Mutating a minibinder against a Gluconobacter CheW-like protein

The target, a CheW-like domain-containing protein from Gluconobacter: MIGEKALVFSLGKQEFSIPISAVKEIKTWSKATPFPAALAFVEGVVNVRGSVIPLVDMARMMGVSENSNEKKAIIFLKNKDKVIGFSVSNVTDISDLDEEEFKPLPELSSDDLKYFLNGIQPVADRLIFSVNVDALFEGSLQ

The starting binder, 72 residues long: QDKYPRYVSKGGEILEMRLEKETDNERVYRVLVEDKDGNKKALVLTLRKNDDGKWIIVQVVEIPYEEFEEEQ

Predicted starting complex, target first:
């Protein structure tokens, strides 16, 4: 059965996925213009072909414990009419998204992760955490 | 042996990706990839929305790295 493809990326040593259909663009990481009233996980804004787009530290927003100085990419996601850039550690693959193979989240120490995750998708020897794009946008725009 | 063909070689990474074309039922992405040895190439992925509303890959074309920056 052909399923929807997912983009696989990392936050620290953990791997995550999002539907490829949510991806507008991926660029090499660059420093955002700081914004004085930004939330702690909002790094600032970037200008993408004339559009001013917020840049969000995804690991920090989701409460993923990792070394944040190793950001290598920005994933620009589109949800409805909004575009947000999310800083991530690395983008590594395109894989199949198969909802029938999702496993429920294990007992997690953090309620923050449960808010952002749909489940766990095993791919070969890897466990990949499926991210809820609606939750990412909801968390970023509060 | 490969139930799902790889689009990025094992140990490689995606460096850049951009949405080149978008209609209600078709998307074309241009993707710059790098293998574990540092060699770069580009992929042009064509996706089509199936009857269930899911985006599936219907075509993959490998092009030389030098052609990644071409816009048309």
């Amino acid at each position: 059965m052909i399923g929807e493809k997912a983009l696989v990326f990392s936050l620290g040593k953990q791997e995550f996925s999002i539907p490829i259909s949510a991806v507008k663009e991926i660029k090499t990481w660059s420093k955002a213009t700081p914004f004085p009233a930004a939330l702690a996980f909002v790094e600032g804004v970037v200008n993408v072909r004339g559009s001013v787009i917020p840049l969000v530290d995804m690991a920090r927003m989701m409460g993923v414990s990792e070394n944040s100085n190793e950001k290598k990419a920005i994933i620009f996601l589109k949800n409805k009419d909004k575009v947000i850039g999310f800083s991530v550690s690395n983008v590594t693959d395109i894989s199949d998204l198969d909802e029938e193979e999702f496993k429920p989240l294990p007992e997690l120490s953090s309620d923050d992760l449960k808010y952002f995750l749909n489940g766990i998708q095993p791919v070969a020897d890897r466990l990949i955490f499926s991210v809820n794009v609606d939750a990412l946008f909801e968390g970023s725009l509060q | 042996q490969d139930k799902y063909p790889r689009y990025v070689s094992k140990g490689g990474e995606i460096l850049e990706m951009r949405l080149e074309k978008e209609t209600d039922n078709e998307r074309v992405y241009r993707v710059l990839v790098e293998d574990k040895d540092g060699n770069k190439k580009a992929l042009v992925l064509t996706l089509r929305k199936n009857d269930d509303g899911k985006w599936i890959i219907v075509q993959v074309v490998e092009i030389p790295y030098e052609e990644f920056e071409e816009e048309q």

The site includes the target's short Ile20–Ala22 helix, its strands at Lys24–Thr28 and Asn90–Ile94, and its N-terminal residues. The binder's first strand makes backbone hydrogen bonds here, flanked by a loop and other strands. Structures and binding changes alike are computed, with nothing measured in the lab. Each step is compared with the parent, the best design so far. Residues belong to the binder unless assigned to the target.

Step 1. Proline goes in place of Ser9, a loop residue with no steady contact, and lysine in place of Glu13, which hydrogen-bonds to target Asn90 from the first strand. Binding-wise, the variant is predicted to be improved, and it becomes the parent. Pro9 makes no steady contact either, while Lys13 loses the bond and sits near the like charge of target Lys72. These contacts do not explain the gain.

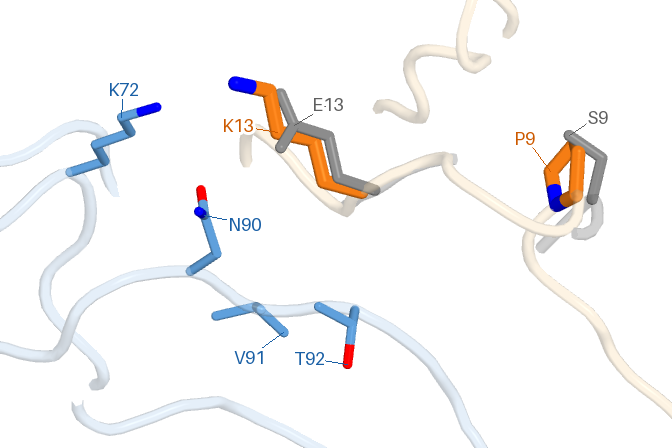
Lys13 and Pro9 with target Lys72, Asn90, Val91 and Thr92, showing old side chains in gray, new ones in orange and target residues in blue. Throughout, dashed lines are the polar contacts of just the one model drawn; the text counts only contacts that most of the models share.

Step 2. The first strand takes tyrosine in place of Ile14 and glutamine in place of Met17. Ile14 packs against target Val91 and Ile94, Met17 against target Ile20 and Ile26, and both make backbone hydrogen bonds. The prediction, in short, is far worse, so the parent stays. The model cannot place this binder reliably. Extra bulk at 14, polarity at 17, or both probably disrupt the hydrophobic fit.

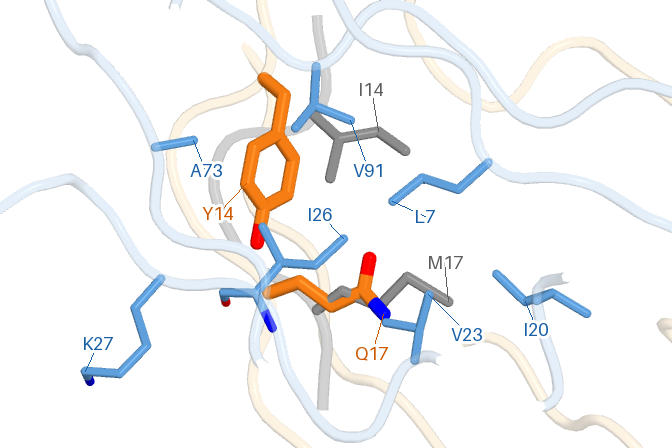
Tyr14 and Gln17 with target Ile20, Val23, Ile26 and Val91.

Step 3. Glutamate goes in place of Val8, which rests on target Thr92 and Asp93, and phenylalanine in place of Leu15, which grazes target Ile26–Thr28. Introducing them lowers predicted binding, and both are dropped. Phe15 remains peripheral, and Glu8 has no lasting contact, perhaps because target Asp93 repels it.

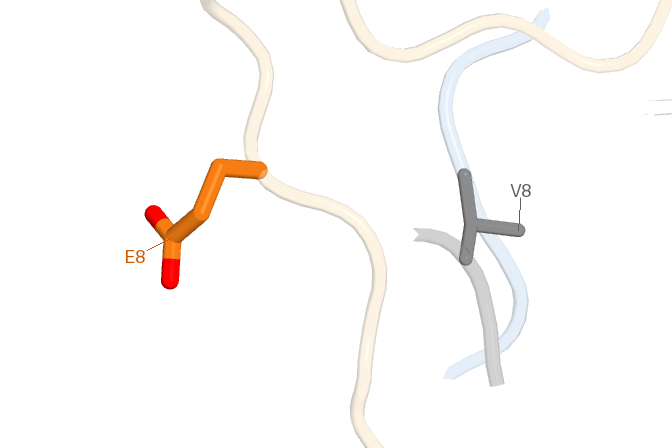
Glu8 in place of valine, with the old binder overlaid on the new pose.

Step 4. Serine goes in place of Glu16, which brushes target Ile26, and asparagine in place of second-strand Arg27, which packs against target Ser21 and hydrogen-bonds to its backbone. Modelled binding is essentially unchanged, so the parent stays. Ser16 contacts little and Asn27 loses the Ser21 interactions. They may be dispensable, or offset by new packing from Arg18 and Leu19.

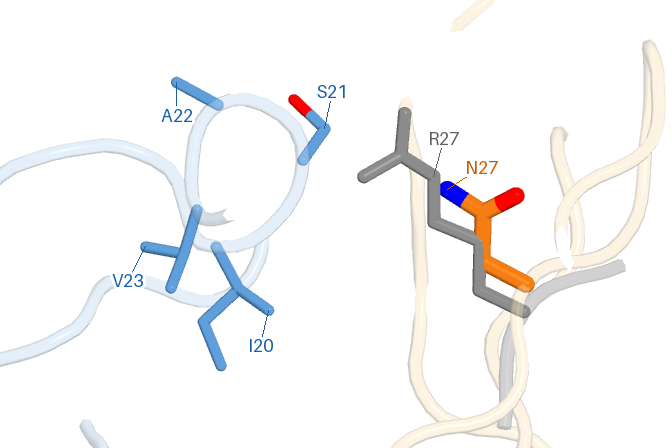
Asn27 in place of arginine, with target Ile20 through Val23.

Step 5. Leucine goes in place of Gly12, a loop residue skimming target Thr92, and lysine in place of Arg27, the partner of target Ser21. In a word, the prediction is neutral, and neither is kept. Lys27 preserves arginine's contacts and Leu12 adds little. The binder shifts, gaining hydrogen bonds to target Asn90–Thr92 but losing packing at Tyr7 and Val8, apparently an even trade.

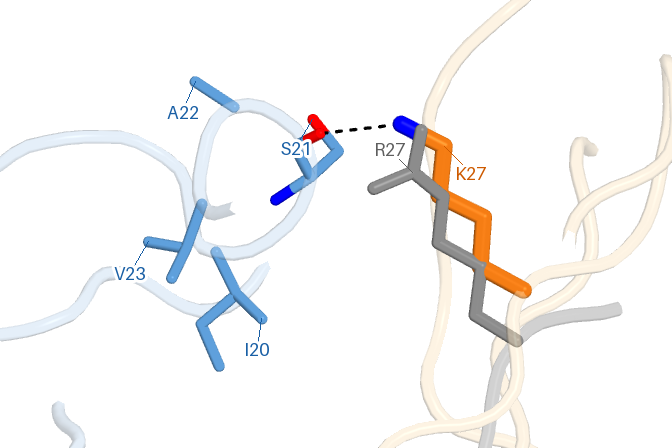
Lys27 in place of arginine, with target Ile20 through Val23.

Step 6. Arginine goes in place of both Lys13, near target Lys72, and second-strand Tyr29, which hydrogen-bonds to the backbone of target Ile20 and Val23. This leaves predicted binding intact, and the parent stays. Arg13 adds packing on target Asn90, while Leu19 loses its backbone bond to target Lys24. Arg29 reproduces both tyrosine bonds, suggesting that another hydrogen-bond donor can serve here.

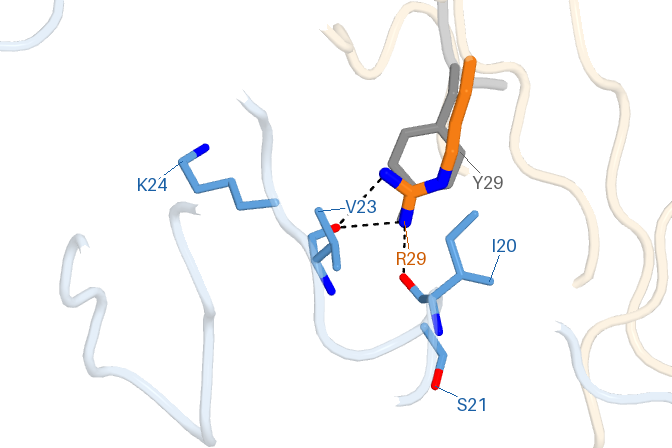
Arg29 in place of tyrosine, with target Ile20, Ser21, Val23 and Lys24.

Step 7. Leucine goes in place of Tyr7, which hydrogen-bonds to target Lys5 and packs against target Ile94, and glycine in place of Glu16, at the fringe of target Ile26. Computed binding is improved, making this the new parent. Leu7 keeps only the Ile94 contact, while Met17 gains packing on target Val23 and Arg18 on target Glu25. The first strand may settle more closely, though neither mutation can be credited alone.

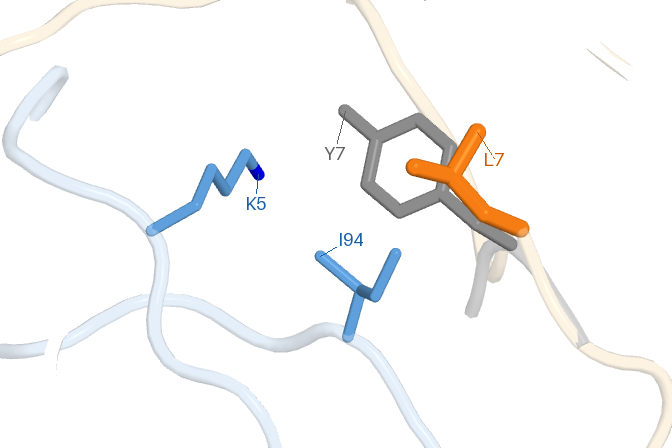
Leu7 in place of tyrosine, with target Lys5 and Ile94.

Step 8. Lysine goes in place of Asp52 and aspartate in place of Glu71, both loop positions without steady target contact. The computed verdict is neutral, and the parent stays. The new residues are equally uninvolved, which probably explains why even a charge reversal passes unnoticed.

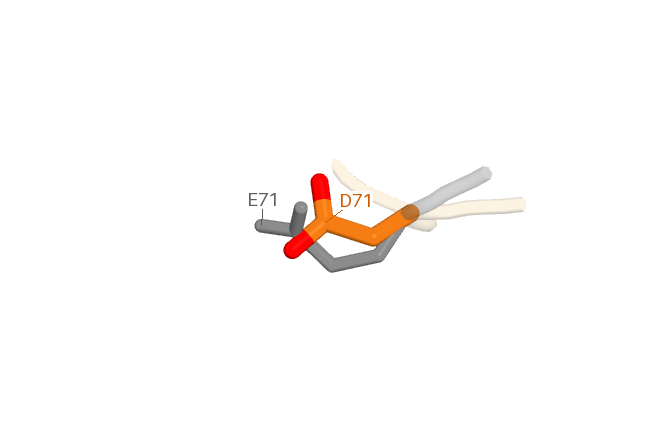
Asp71 in place of glutamate, with no target residue close enough to draw.

Step 9. Lysine in place of the uninvolved Asp52 returns, now with tyrosine in place of fourth-strand Lys54, which grazes target Glu4. Introducing them leaves expected binding about level, so neither is kept. Tyr54 lies against target Ile2–Glu4, and Trp55 gains a backbone bond to target Lys5. Extra contact with this terminus seems to earn little.

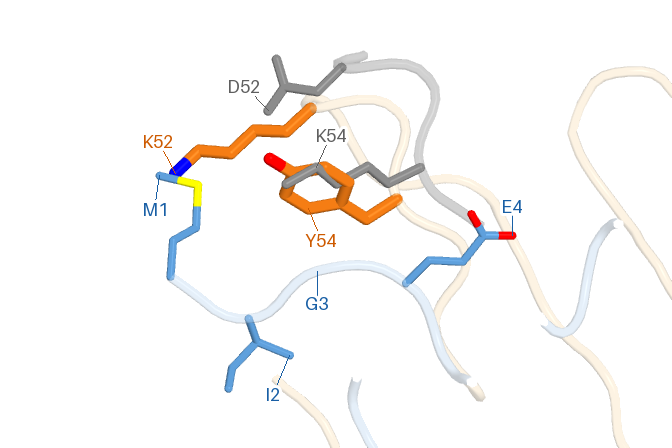
Tyr54 and Lys52 with target Met1 through Glu4.

Step 10. Tyrosine in place of Lys54, beside target Glu4, is paired with phenylalanine in place of third-strand Leu47, which lightly touches target Ile20. Predicted binding is impaired, and the parent stays. Phe47 presses against target Lys5 and Ile20, while Tyr54 contacts target Ile2 and Ile56 loses it. Since Tyr54 was tolerated in step 9, crowding by Phe47 is the likelier cause.

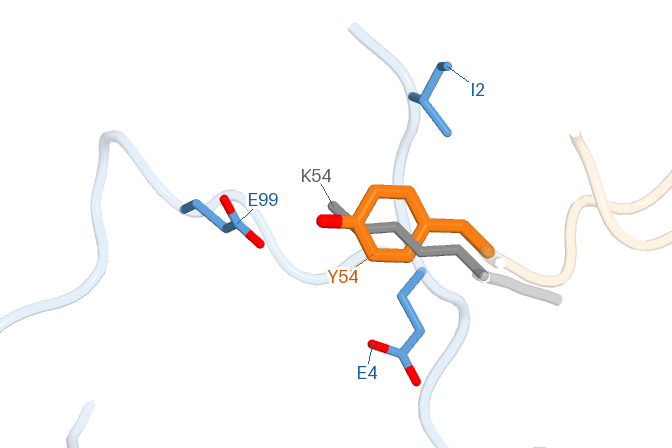
Tyr54 in place of lysine, with target Ile2, Glu4 and Glu99.

Step 11. Alanine goes in place of Leu15, which skims target Lys27 and Thr28, and glutamate in place of Leu47, near target Ile20. In a word, the prediction is worse, and both are dropped. Neither new residue makes firm contact. A charge beside the hydrophobic Ile20 may be costly, though losing Leu15 could also matter.

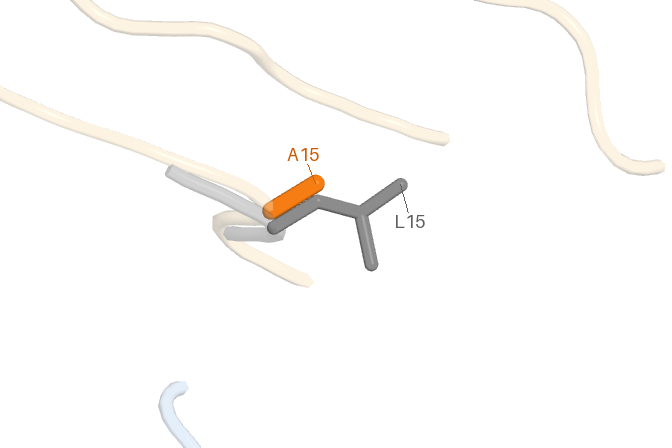
Ala15 in place of leucine, with no target residue close enough to draw.

Step 12. Leucine goes in place of Gly16, which brushes target Ile26, and phenylalanine in place of Tyr29, which packs against and hydrogen-bonds to target Ile20 and Val23. These mutations lower modelled binding, so the parent stays. Leu16 meets target Lys27, and Arg18 leaves target Glu25. Phe29, lacking the hydroxyl, loses both bonds and most of its packing, a plausible cause of the decline.

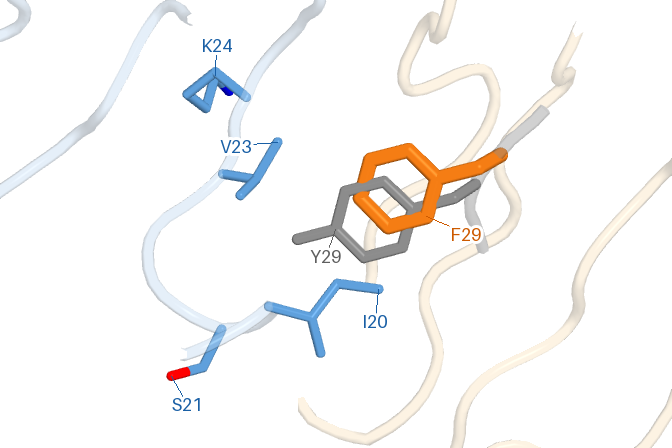
Phe29 in place of tyrosine, with target Ile20, Ser21, Val23 and Lys24.

Step 13. Leucine goes in place of Arg27 and histidine in place of Tyr29, which between them hydrogen-bond to target Ile20, Ser21 and Val23. Binding-wise, the variant is predicted to be about unchanged, and it is not kept. Leu27 still packs against target Ser21, and His29 retains the bond to target Val23. One bond from position 29 may suffice, although new salt bridges to target Lys78 and Glu99 could be compensating.

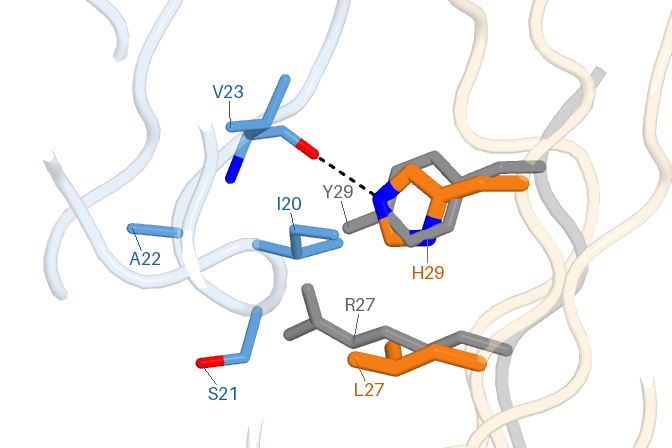
His29 and Leu27 with target Ile20 through Val23.

Step 14. Serine goes in place of Lys13, near target Lys72, and glutamine in place of Arg18, which lies against target Glu25. The modelled result is neutral, so the parent stays. Ser13 hydrogen-bonds to target Asn90, while Gln18 makes only glancing contact. Neither positive charge appears essential.

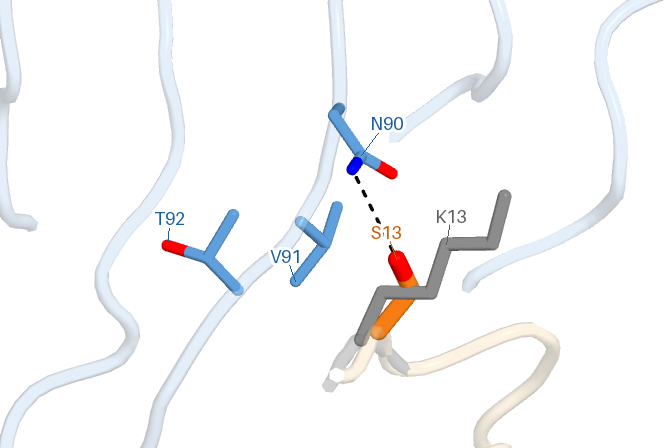
Ser13 in place of lysine, with target Asn90, Val91 and Thr92.

Step 15. Leucine goes in place of Val8, which rests on target Asp93, and isoleucine in place of Arg27, bonded to target Ser21. Introducing them leaves predicted binding intact, and the parent stays. Leu8 keeps its packing and adds a backbone hydrogen bond to target Asp93, while Ile27 packs against target Ser21 without bonding. Nonpolar side chains seem adequate at both positions.

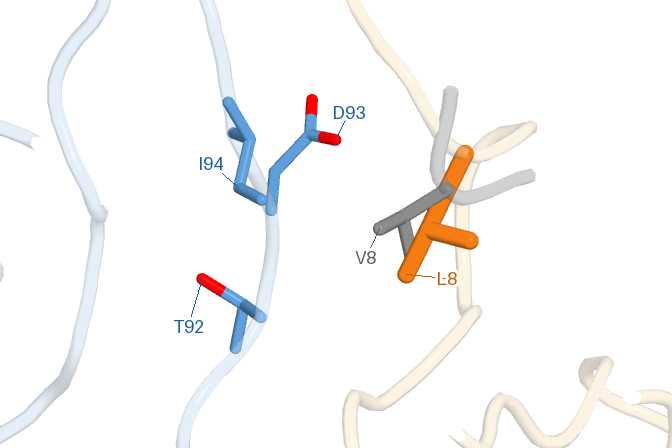
Leu8 in place of valine, with target Thr92, Asp93 and Ile94.

Step 16. Serine goes in place of Met17, nestled among target Ile20, Val23 and Ile26, and phenylalanine in place of fourth-strand Ile57, which contacts target Lys5. Computed binding is severely impaired, and both are dropped. No dependable binding arrangement emerges. As in step 2, a polar residue replaces methionine, pointing to lost hydrophobic packing, though Phe57 may share the blame.

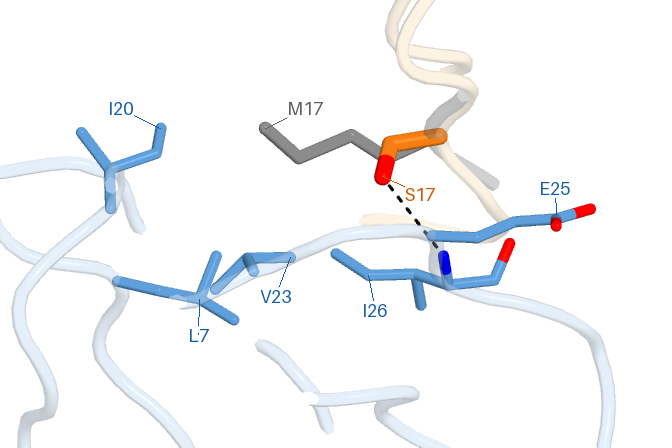
Ser17 in place of methionine, with target Leu7, Ile20, Val23 and Ile26.

Step 17. Tryptophan goes in place of Gly16, beside target Ile26, and phenylalanine in place of Tyr29, bonded to target Ile20 and Val23. In a word, the prediction is worse, so the parent stays. Trp16 only skims the target, and Arg18 gains a salt bridge to target Glu25 but nears target Arg49. Phe29 keeps its packing without the hydrogen bonds. As in step 12, the missing hydroxyl and bulk at 16 are both suspects.

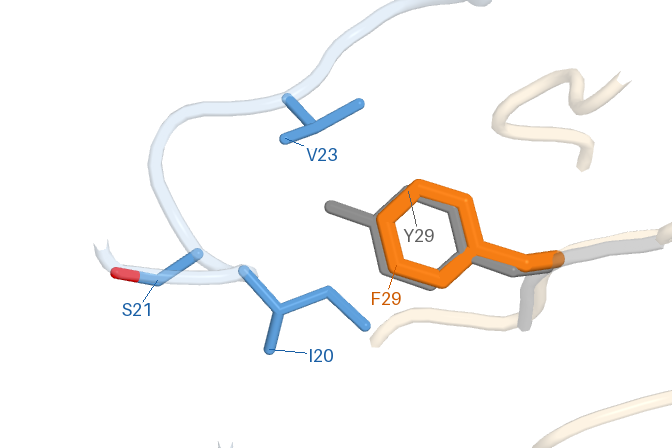
Phe29 in place of tyrosine, with target Ile20, Ser21 and Val23.

Step 18. Glutamine goes in place of Arg6, a loop residue salt-bridged to target Asp93, and arginine in place of Leu47, near target Ile20. This lowers expected binding, and neither is kept. Gln6 loses contact. Arg47 bonds to target Glu4 and Ser21, but Arg27 loses its hold on that serine. The new polar contacts apparently fail to repay the losses.

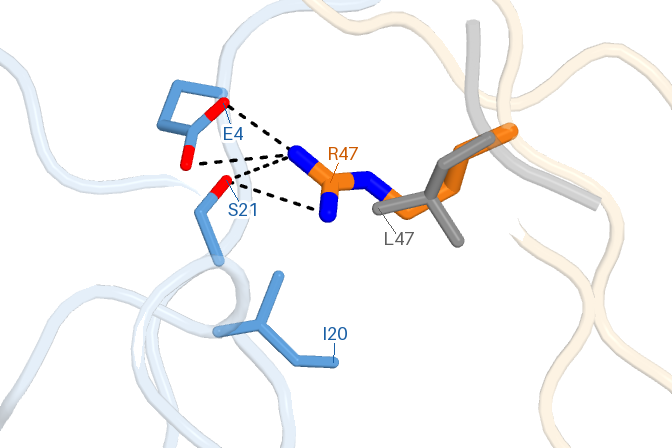
Arg47 in place of leucine, with target Glu4, Ile20 and Ser21.

Step 19. Asparagine goes in place of Val8, on target Asp93, and leucine in place of Gly12, near target Thr92. Predicted binding is impaired, and the parent stays. Both new residues only graze the target, and Arg6 loses its salt bridge. Leu12 was tolerated in step 5, so polarity at position 8 is the likelier problem.

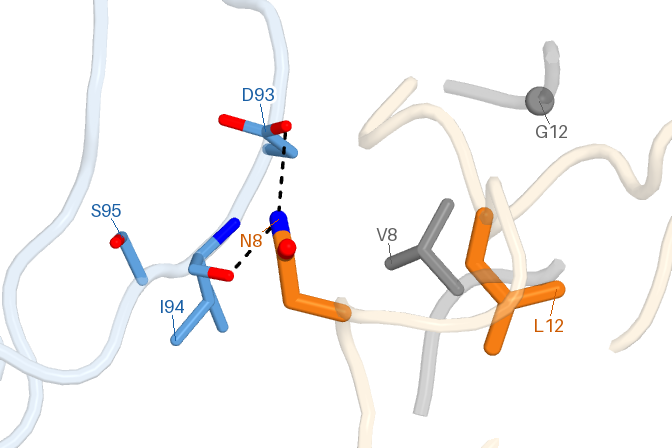
Asn8 and Leu12 with target Asp93, Ile94 and Ser95, the old binder overlaid on the new pose.

The best design comes from step 7 and carries Leu7, Pro9, Lys13 and Gly16. It is predicted to bind better than the starting design, with a confidently modelled interface.

Its sequence: QDKYPRLVPKGGKILGMRLEKETDNERVYRVLVEDKDGNKKALVLTLRKNDDGKWIIVQVVEIPYEEFEEEQ

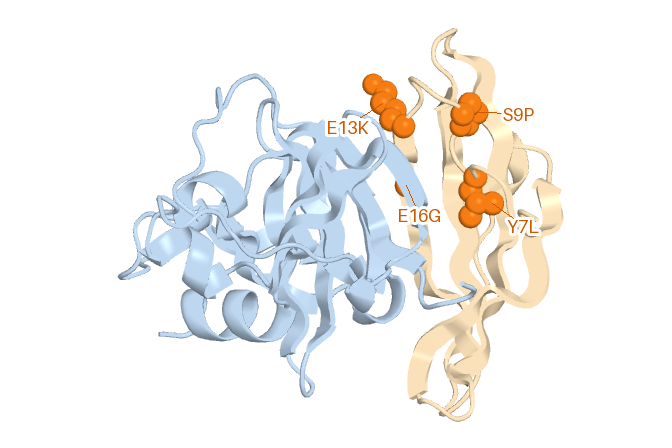
The final complex, with the target in pale blue, the binder in pale orange and the mutated side chains as orange spheres.

What does this target want? The predictions favor a first strand that makes backbone bonds to target Val91, Ile26 and Lys24 through Ile14, Met17 and Leu19, with hydrophobic side chains at 14 and 17. They also favor a hydrogen-bond donor at 29, facing the backbone of target Ile20 and Val23. Around target Asp93 and Ile94, they support Arg6, Leu7 and valine or leucine at 8. Position 16 fares best small, and 47 as leucine, whereas 13 and 27 accept varied side chains.

The predictions argue against polar residues at 8 or 17, phenylalanine at 29, bulk at 16, and aromatic or charged residues at 47. Because every mutation came paired with another, these preferences remain inferences.